The target was acyl-coenzyme A thioesterase THEM4.

Target sequence: MEQALQDKFAPETRCFGCGPSNPKGLHIKSFPEGDGLVCRFTPEEHHEGFPGFLNGGIIGTLFDCHMNWTAAYFLMKRDNLPSPAPTVTAEFSVQLLKPTPSRQELLIRARVVEAQGRRVKVEGELVASGEVTARASGTFVAVKQGHPAWGRW

Starting antibody Fv, numbered sequentially along each chain: VH: QVHLEESGGGLVKPGGSLRLSCVASGFTFSSKHMSWIRQAPGKGLEWLSYINKDGSFISNADSMKGRFTISRDNARSSLYLQVHSLRVEDTAVYYCARIWYHEYFGDPYIEHWGQGTLVTVSS VL: QSALTQPPSASGTPGQRVTISCSGSSSNIGNGDVHWYQQLPGTAPKLLIYSHSNRASGVPDRFSGSRSGTSASLAISGLRSEDEADYYCAADGPYVPSWVFGTGTKVTVL

Co-folded model of the target and the binder:
Amino acid sequence: MEQALQDKFAPETRCFGCGPSNPKGLHIKSFPEGDGLVCRFTPEEHHEGFPGFLNGGIIGTLFDCHMNWTAAYFLMKRDNLPSPAPTVTAEFSVQLLKPTPSRQELLIRARVVEAQGRRVKVEGELVASGEVTARASGTFVAVKQGHPAWGRW
Amino acid sequence: QVHLEESGGGLVKPGGSLRLSCVASGFTFSSKHMSWIRQAPGKGLEWLSYINKDGSFISNADSMKGRFTISRDNARSSLYLQVHSLRVEDTAVYYCARIWYHEYFGDPYIEHWGQGTLVTVSS
Amino acid sequence: QSALTQPPSASGTPGQRVTISCSGSSSNIGNGDVHWYQQLPGTAPKLLIYSHSNRASGVPDRFSGSRSGTSASLAISGLRSEDEADYYCAADGPYVPSWVFGTGTKVTVL
């Protein structure tokens, strides 16, 4: 069985989105799939905006964390690093195309579309019941050892 | 204004040791990363070592190979380079340098240099 | 990789444009930032350009920098006698704070 990247490389982190050690977090789990990463997430009632529908801010959190990991994993593989260098979000945007239903498994896919040095552009899609309900894009920058963000993942 | 004052250089025999010091003023020393760079007479610049603002991370050039140790004392606004097993080829001006590093974006760079202290290794 | 390659010298007359090249690799210039330092005779180096093309405070706009691929360039337009100095490029390492300097270029004003 494959282990999620967050559990393998960042088990002690407390990020609200993906930190395995945050007891009040979403615990986003990302796995390699093809040339990108995939995340499966089942929203619960407390993640909803309107009853039965996922809050747009939670959708933003899913994309931000999952796309960050997509960038970091890409750089790890490209540069033969023993583990991912943490990335920070320079910018990201989300298009909410259709209401995203809650209380069912959502599929979030992301892939790198461009990289210049340690600056990586990522695109993502959220799929519910076979339909794309949201899209995202963002730019993520890997930090160096000794940077204040190092170890905060 | 920003000032970096190196000291502790001088004439040393091969195999000897020195402790170089750099006293900082004109800025909050504990908020800045620091580095040592050297320049042999008539030669180019060589980066030696880097230490982050709280001393928790150190990066060294391969040429250091355990003979040189960087440290800092934030209470005294001071940076140090302990040099051991000195060789003739270690003869150089040793510069203390302040490093700029943006927390989220950009790469670190050597922002401000001291005037240097000369170390001469000769028998 | 070892030191970045620069021409050992460059020269021009007052008012001319002088360009200094700096050649590296994908592991330094290609994956990190390039900085430029001026060293006037008998003095410590001084930052001129950081992160490829940004001038340090107090540096005249006749100094400019650029990066393309694994190479970088410093240009001095309107050359003046006070520009006679040694010029060094530097590249930082991609995942660890570290620097490699260029071999240096002596600029002579004729």

The structures and the effect of every sequence change were inferred by computation, not measured.

The first mutant combined heavy tyrosine 101 to phenylalanine with light aspartate 92 to asparagine, proline 94 to leucine and proline 97 to isoleucine. Tyr101 had rested on target His147, Asp92 had paired with target Lys144, the Pro94 backbone had hydrogen-bonded to target Arg118, and Pro97 had touched target Lys144 and Gln145. It was predicted to bind more weakly than the starting design, which remained the reference. No reliable pose emerged, though losing a charge and two loop-stiffening prolines may have contributed.

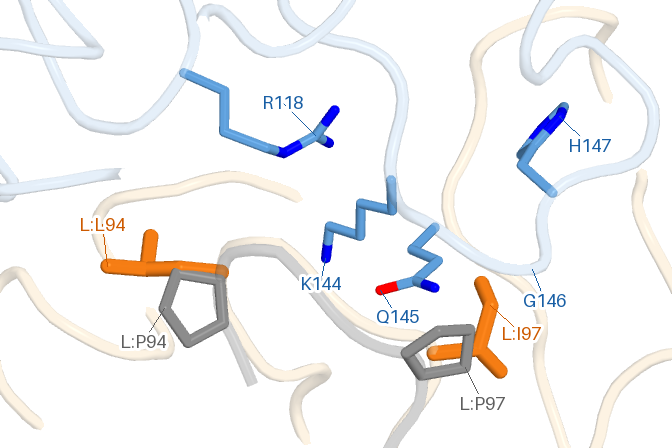
Light proline 94 to leucine and proline 97 to isoleucine near target Arg118, Lys144 and Gln145, with old side chains gray, new ones orange and target residues blue. Throughout, dashed lines are the polar contacts of just the one model drawn; the description keeps to bonds found in a majority of the models.

Next came heavy tyrosine 101 to aspartate and aspartate 107 to asparagine, with light aspartate 92 to phenylalanine and valine 96 to leucine. Besides the contacts of Tyr101 and Asp92, this involved a salt bridge from Asp107 to target Arg118, while Val96 had only grazed the target. The set was expected to reduce affinity greatly and was dropped. Its placement was uncertain, but both acids that had paired with basic target residues were gone.

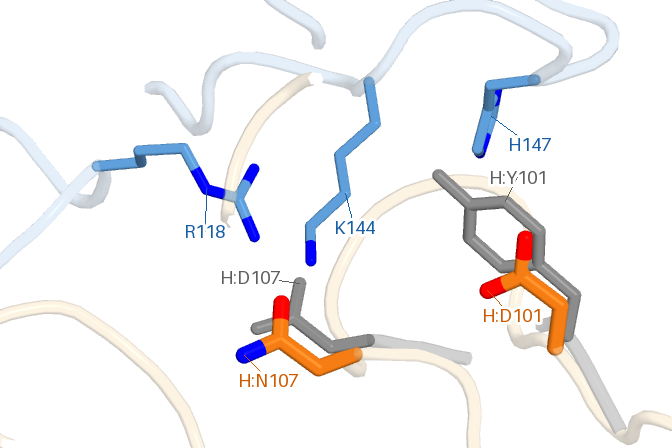
Heavy tyrosine 101 to aspartate and aspartate 107 to asparagine, overlaid on the earlier pose near target Arg118, Lys144 and His147.

Heavy tyrosine 104 to phenylalanine and phenylalanine 105 to tyrosine were tried with light aspartate 92 to serine and tyrosine 95 to histidine. The heavy rings had lain on target Val88 and Ala90, respectively. Asp92 had held target Lys144, and Tyr95 had hydrogen-bonded to target Asp79 and Gln145 while packing against Leu81, Ala85 and Arg118. Much weaker binding was predicted, so the reference stood. There was no dependable model, but histidine may be too short to cover tyrosine's many contacts.

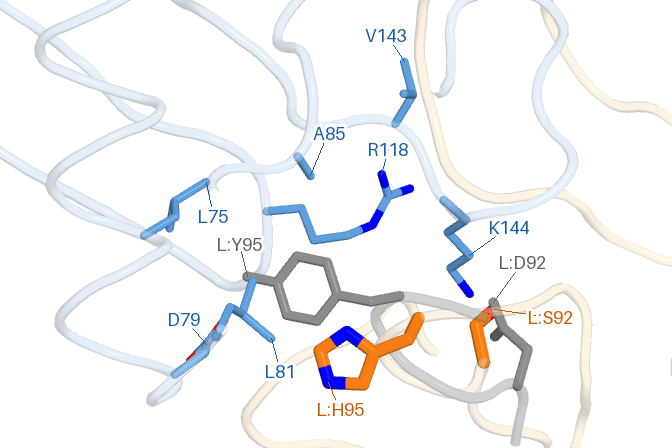
Light tyrosine 95 to histidine and aspartate 92 to serine near target Asp79, Leu81 and Lys144.

Another mutant paired heavy phenylalanine 105 to tyrosine, over target Ala90, with light valine 96 to glutamine, at the fringe of target Lys144 and Gln145. Predicted affinity was essentially unchanged, and neither replacement was kept. Tyr105 added target Val141 and Gln96 stayed peripheral, while light Asn31 and Pro97 each lost a contact. The extra hydroxyl seemed tolerable, making it an unlikely cause of the previous result.

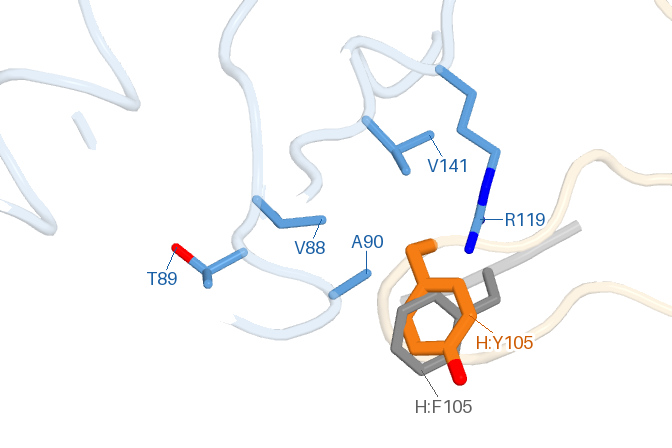
Heavy phenylalanine 105 to tyrosine beside target Val88, Ala90 and Val141.

Heavy glutamate 103 to aspartate, tyrosine 104 to phenylalanine and aspartate 107 to threonine accompanied light tyrosine 95 to asparagine. The heavy residues had supplied a backbone hydrogen bond to target His147, packing on target Val88 and the bridge to target Arg118, and Tyr95 had reached target Asp79 and Leu81. This mutant was predicted to bind far more weakly and was set aside. With no trustworthy pose, the missing ring at light 95 and charge at heavy 107 were only suspects.

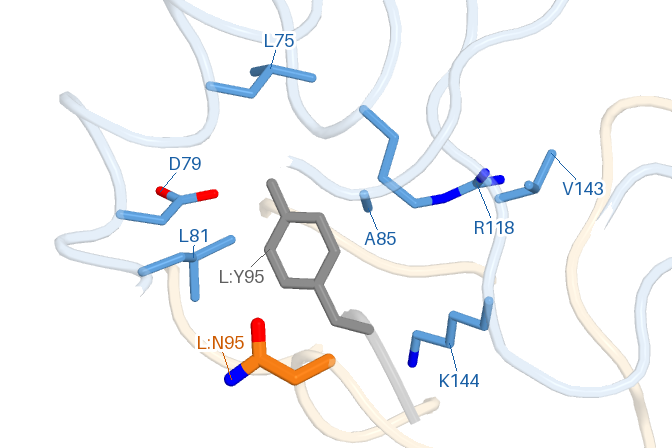
Light tyrosine 95 to asparagine near target Asp79, Leu81 and Ala85.

Heavy phenylalanine 57 to tyrosine and tyrosine 104 to methionine were then joined by light glycine 93 to proline and tyrosine 95 to aspartate. Phe57 had covered target Gln145 and Gly146, Tyr104 target Val88, and Tyr95 the patch around target Asp79. The Gly93 backbone had bonded to target Lys144. A large reduction in affinity was expected, leaving the reference unchanged. The complex could not be modelled with confidence, but Asp95 might repel target Asp79, and proline might distort CDR-L3.

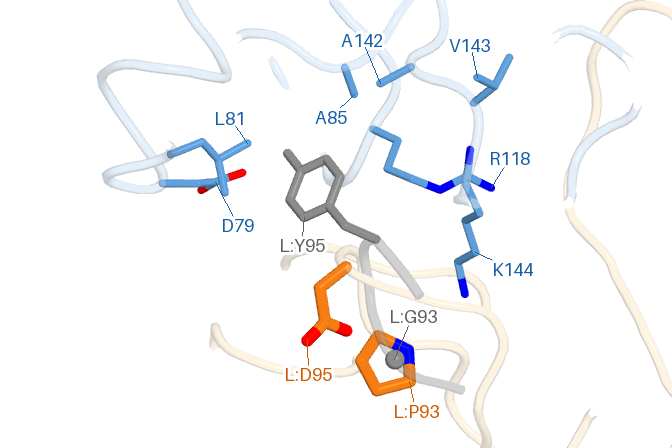
Light tyrosine 95 to aspartate and glycine 93 to proline near target Asp79 and Lys144.

Heavy glutamate 103 to phenylalanine was paired with light proline 94 to asparagine. Both old residues had made backbone hydrogen bonds, to target His147 and Arg118, respectively. The mutant was predicted to bind much more tightly and became the reference. Both bonds survived, and Phe103 now packed against target His147 and Pro148, although light Asn31 left target Gly117. An aromatic face probably suited those two rings better than a carboxylate, but the share due to Asn94 was not isolated.

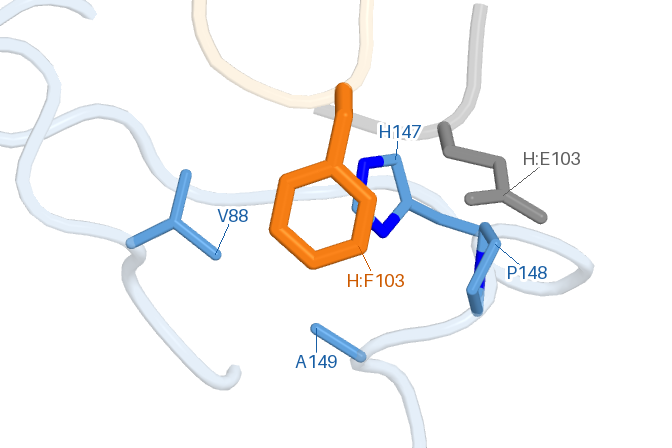
Heavy glutamate 103 to phenylalanine beside target His147 and Pro148.

On that background came heavy lysine 32 to arginine, asparagine 52 to histidine and phenylalanine 103 to glutamate, plus light glycine 93 to glutamate. Lys32 had no stable contact, Asn52 had bonded to the target Gly146 backbone, Phe103 had covered target His147 and Pro148, and Gly93 had only brushed target Lys144. These were expected to reduce affinity sharply and were discarded. His52 added packing, Arg32 and Glu93 made no lasting contact, and Glu103 kept only the backbone bond. That supported a role for the phenylalanine ring without proving it.

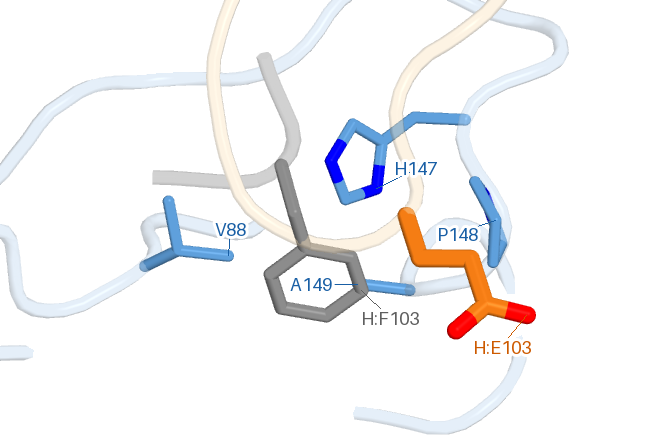
Heavy phenylalanine 103 to glutamate beside target His147 and Pro148.

Heavy proline 108 to lysine was combined with light glycine 30 to arginine, aspartate 33 to histidine and tyrosine 95 to tryptophan. Pro108 had rested on target Lys144, Gly30 and Asp33 had made little or no contact, and Tyr95 had bonded to target Asp79. The prediction was for much weaker binding, and nothing was retained. No convincing pose was found, though added positive charge near target Arg118 and Lys144 could have been repulsive.

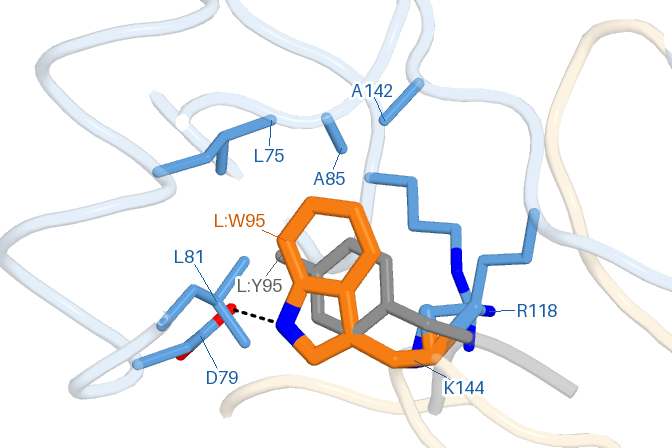
Light tyrosine 95 to tryptophan near target Asp79, Leu81 and Ala142.

The next mutant carried heavy isoleucine 58 to glutamine and proline 108 to serine, with light glycine 93 to serine and valine 96 to serine. Ile58 had no stable contact, Pro108 had packed on target Lys144, Gly93 had skimmed that lysine, and Val96 had leaned on target Gln145. Together they were expected to enhance affinity greatly, and this became the reference. Ser93 made a backbone hydrogen bond to target Lys144, while the other new residues touched little or nothing. Heavy Tyr104 gained target Ala90 and heavy Phe105 gained target Glu91 and Arg119, whereas heavy Asp107 lost its bridge to target Arg118. The serines may have let the loops settle differently, but no single replacement could be credited.

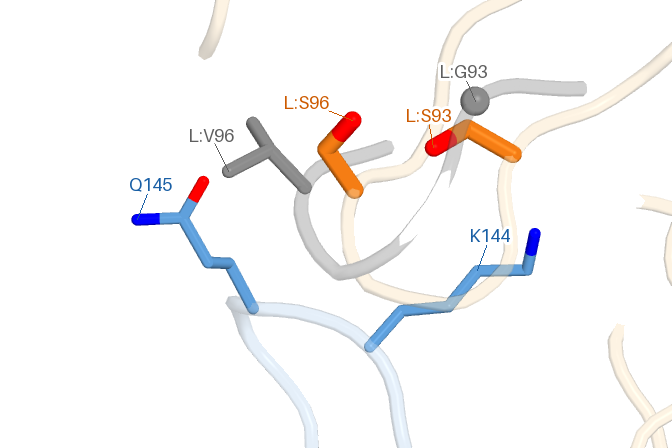
Light valine 96 to serine and glycine 93 to serine beside target Lys144 and Gln145.

Light aspartate 92 to asparagine was then tested with light serine 96 to aspartate. Asp92 had by now bridged both target Arg118 and Lys144, while Ser96 sat at the margin. The pair was predicted to bind far more weakly and was not adopted. Asn92 hardly reached the lysine, Asp96 stayed marginal, and heavy Tyr101 also lost target Lys144. The charge probably mattered at 92 specifically, since an acid at 96 did not substitute.

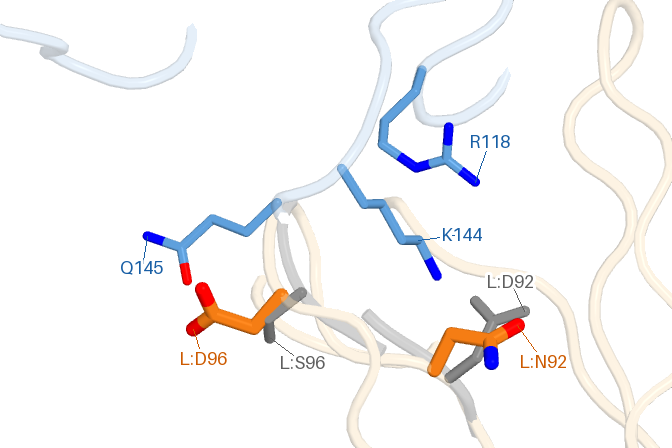
Light aspartate 92 to asparagine and serine 96 to aspartate near target Arg118, Lys144 and Gln145.

Heavy glycine 106 to glutamate went with light tyrosine 95 to tryptophan. The Gly106 backbone had bonded to target Arg118, and Tyr95 had bonded to target Asp79 amid Leu81, Ala142 and Trp150. Predicted affinity fell steeply, so the reference held. Glu106 gained a salt bridge to target Arg118 and packed on Val143, Lys144 and His147, but heavy Tyr101 lost the latter two, perhaps through crowding. Trp95 gave up target Asp79 and Leu81. Either loss could have outweighed the new bridge.

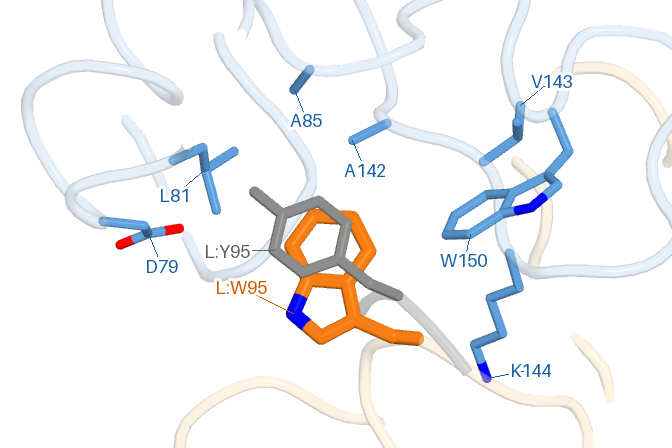
Light tyrosine 95 to tryptophan near target Asp79, Leu81, Ala142 and Trp150.

Heavy tyrosine 104 to glutamine and light tyrosine 95 to serine altered the rings lying on target Ala90 and around target Leu81, respectively. They were expected to reduce affinity substantially and were left out. Gln104 traded its packing for a backbone bond to target His147, Ser95 kept only the backbone bond to target Gln145, and heavy Tyr101 lost its hold. Backbone bonds apparently could not make up for buried aromatic surface.

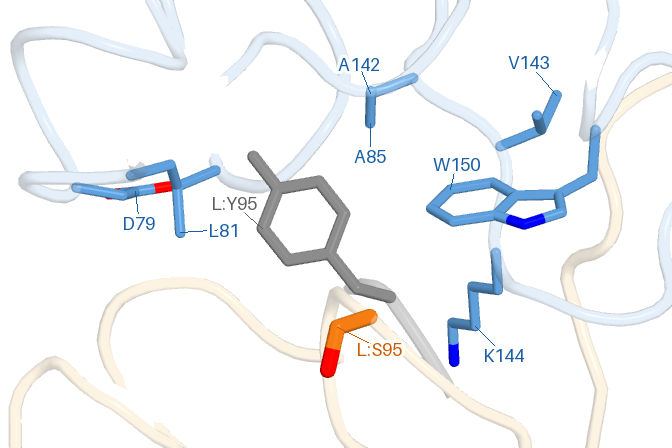
Light tyrosine 95 to serine near target Asp79, Leu81 and Trp150.

Heavy phenylalanine 103 to proline and tyrosine 104 to phenylalanine changed the residues on target His147 and Pro148 and on target Ala90. This mutant was predicted to bind much more weakly and was not kept. Pro103 lost its hydrogen bond and nearly all its packing, Phe104 shifted to target Val88, and heavy Tyr101 again disengaged. Proline, with no aromatic face and a constrained backbone, may have reshaped CDR-H3.

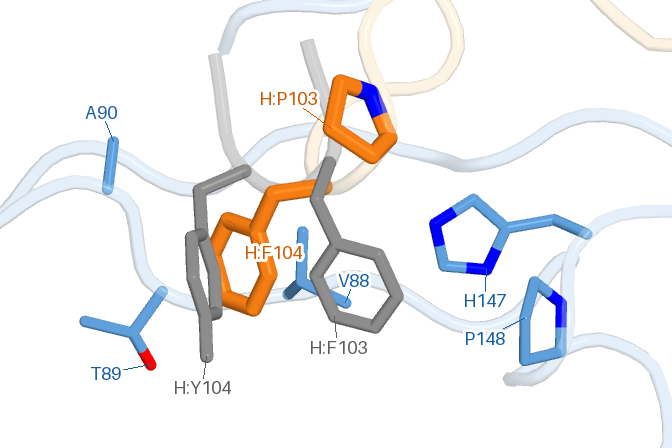
Heavy phenylalanine 103 to proline and tyrosine 104 to phenylalanine near target Val88, Ala90, His147 and Pro148.

The best design therefore carried heavy Gln58, Phe103 and Ser108 with light Ser93, Asn94 and Ser96. It had a confidently modelled interface and was predicted to bind far more tightly than the start.

Final sequence: VH: QVHLEESGGGLVKPGGSLRLSCVASGFTFSSKHMSWIRQAPGKGLEWLSYINKDGSFQSNADSMKGRFTISRDNARSSLYLQVHSLRVEDTAVYYCARIWYHFYFGDSYIEHWGQGTLVTVSS VL: QSALTQPPSASGTPGQRVTISCSGSSSNIGNGDVHWYQQLPGTAPKLLIYSHSNRASGVPDRFSGSRSGTSASLAISGLRSEDEADYYCAADSNYSPSWVFGTGTKVTVL

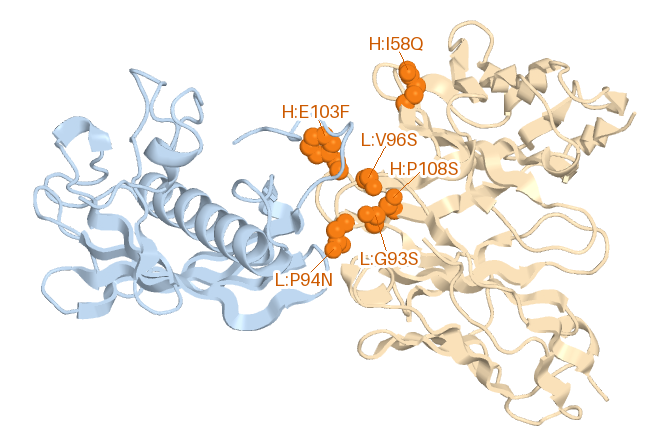
The final complex, with the target pale blue, the binder pale orange and side chains differing from the start as orange spheres.

Overall, the predictions favored aromatic rings at heavy 101 and 103 against the target's Lys144 to Pro148 loop, and at heavy 104 and 105 over target Ala90. They favored tyrosine at light 95, whose ring covered target Leu81, Ala142 and Trp150 while its hydroxyl could reach Asp79. Target Arg118, Arg119 and Lys144 were best met by acids, particularly light Asp92, supported by light Asp33 and heavy Asp107. Small or polar residues suited light 93, 94 and 96 and heavy 108, and glycine suited heavy 106. With the caveat that replacements always came in groups, the predictions argued against neutralizing light Asp92, replacing light Tyr95, removing the ring at heavy 103 or adding positive charge near the target's basic patch.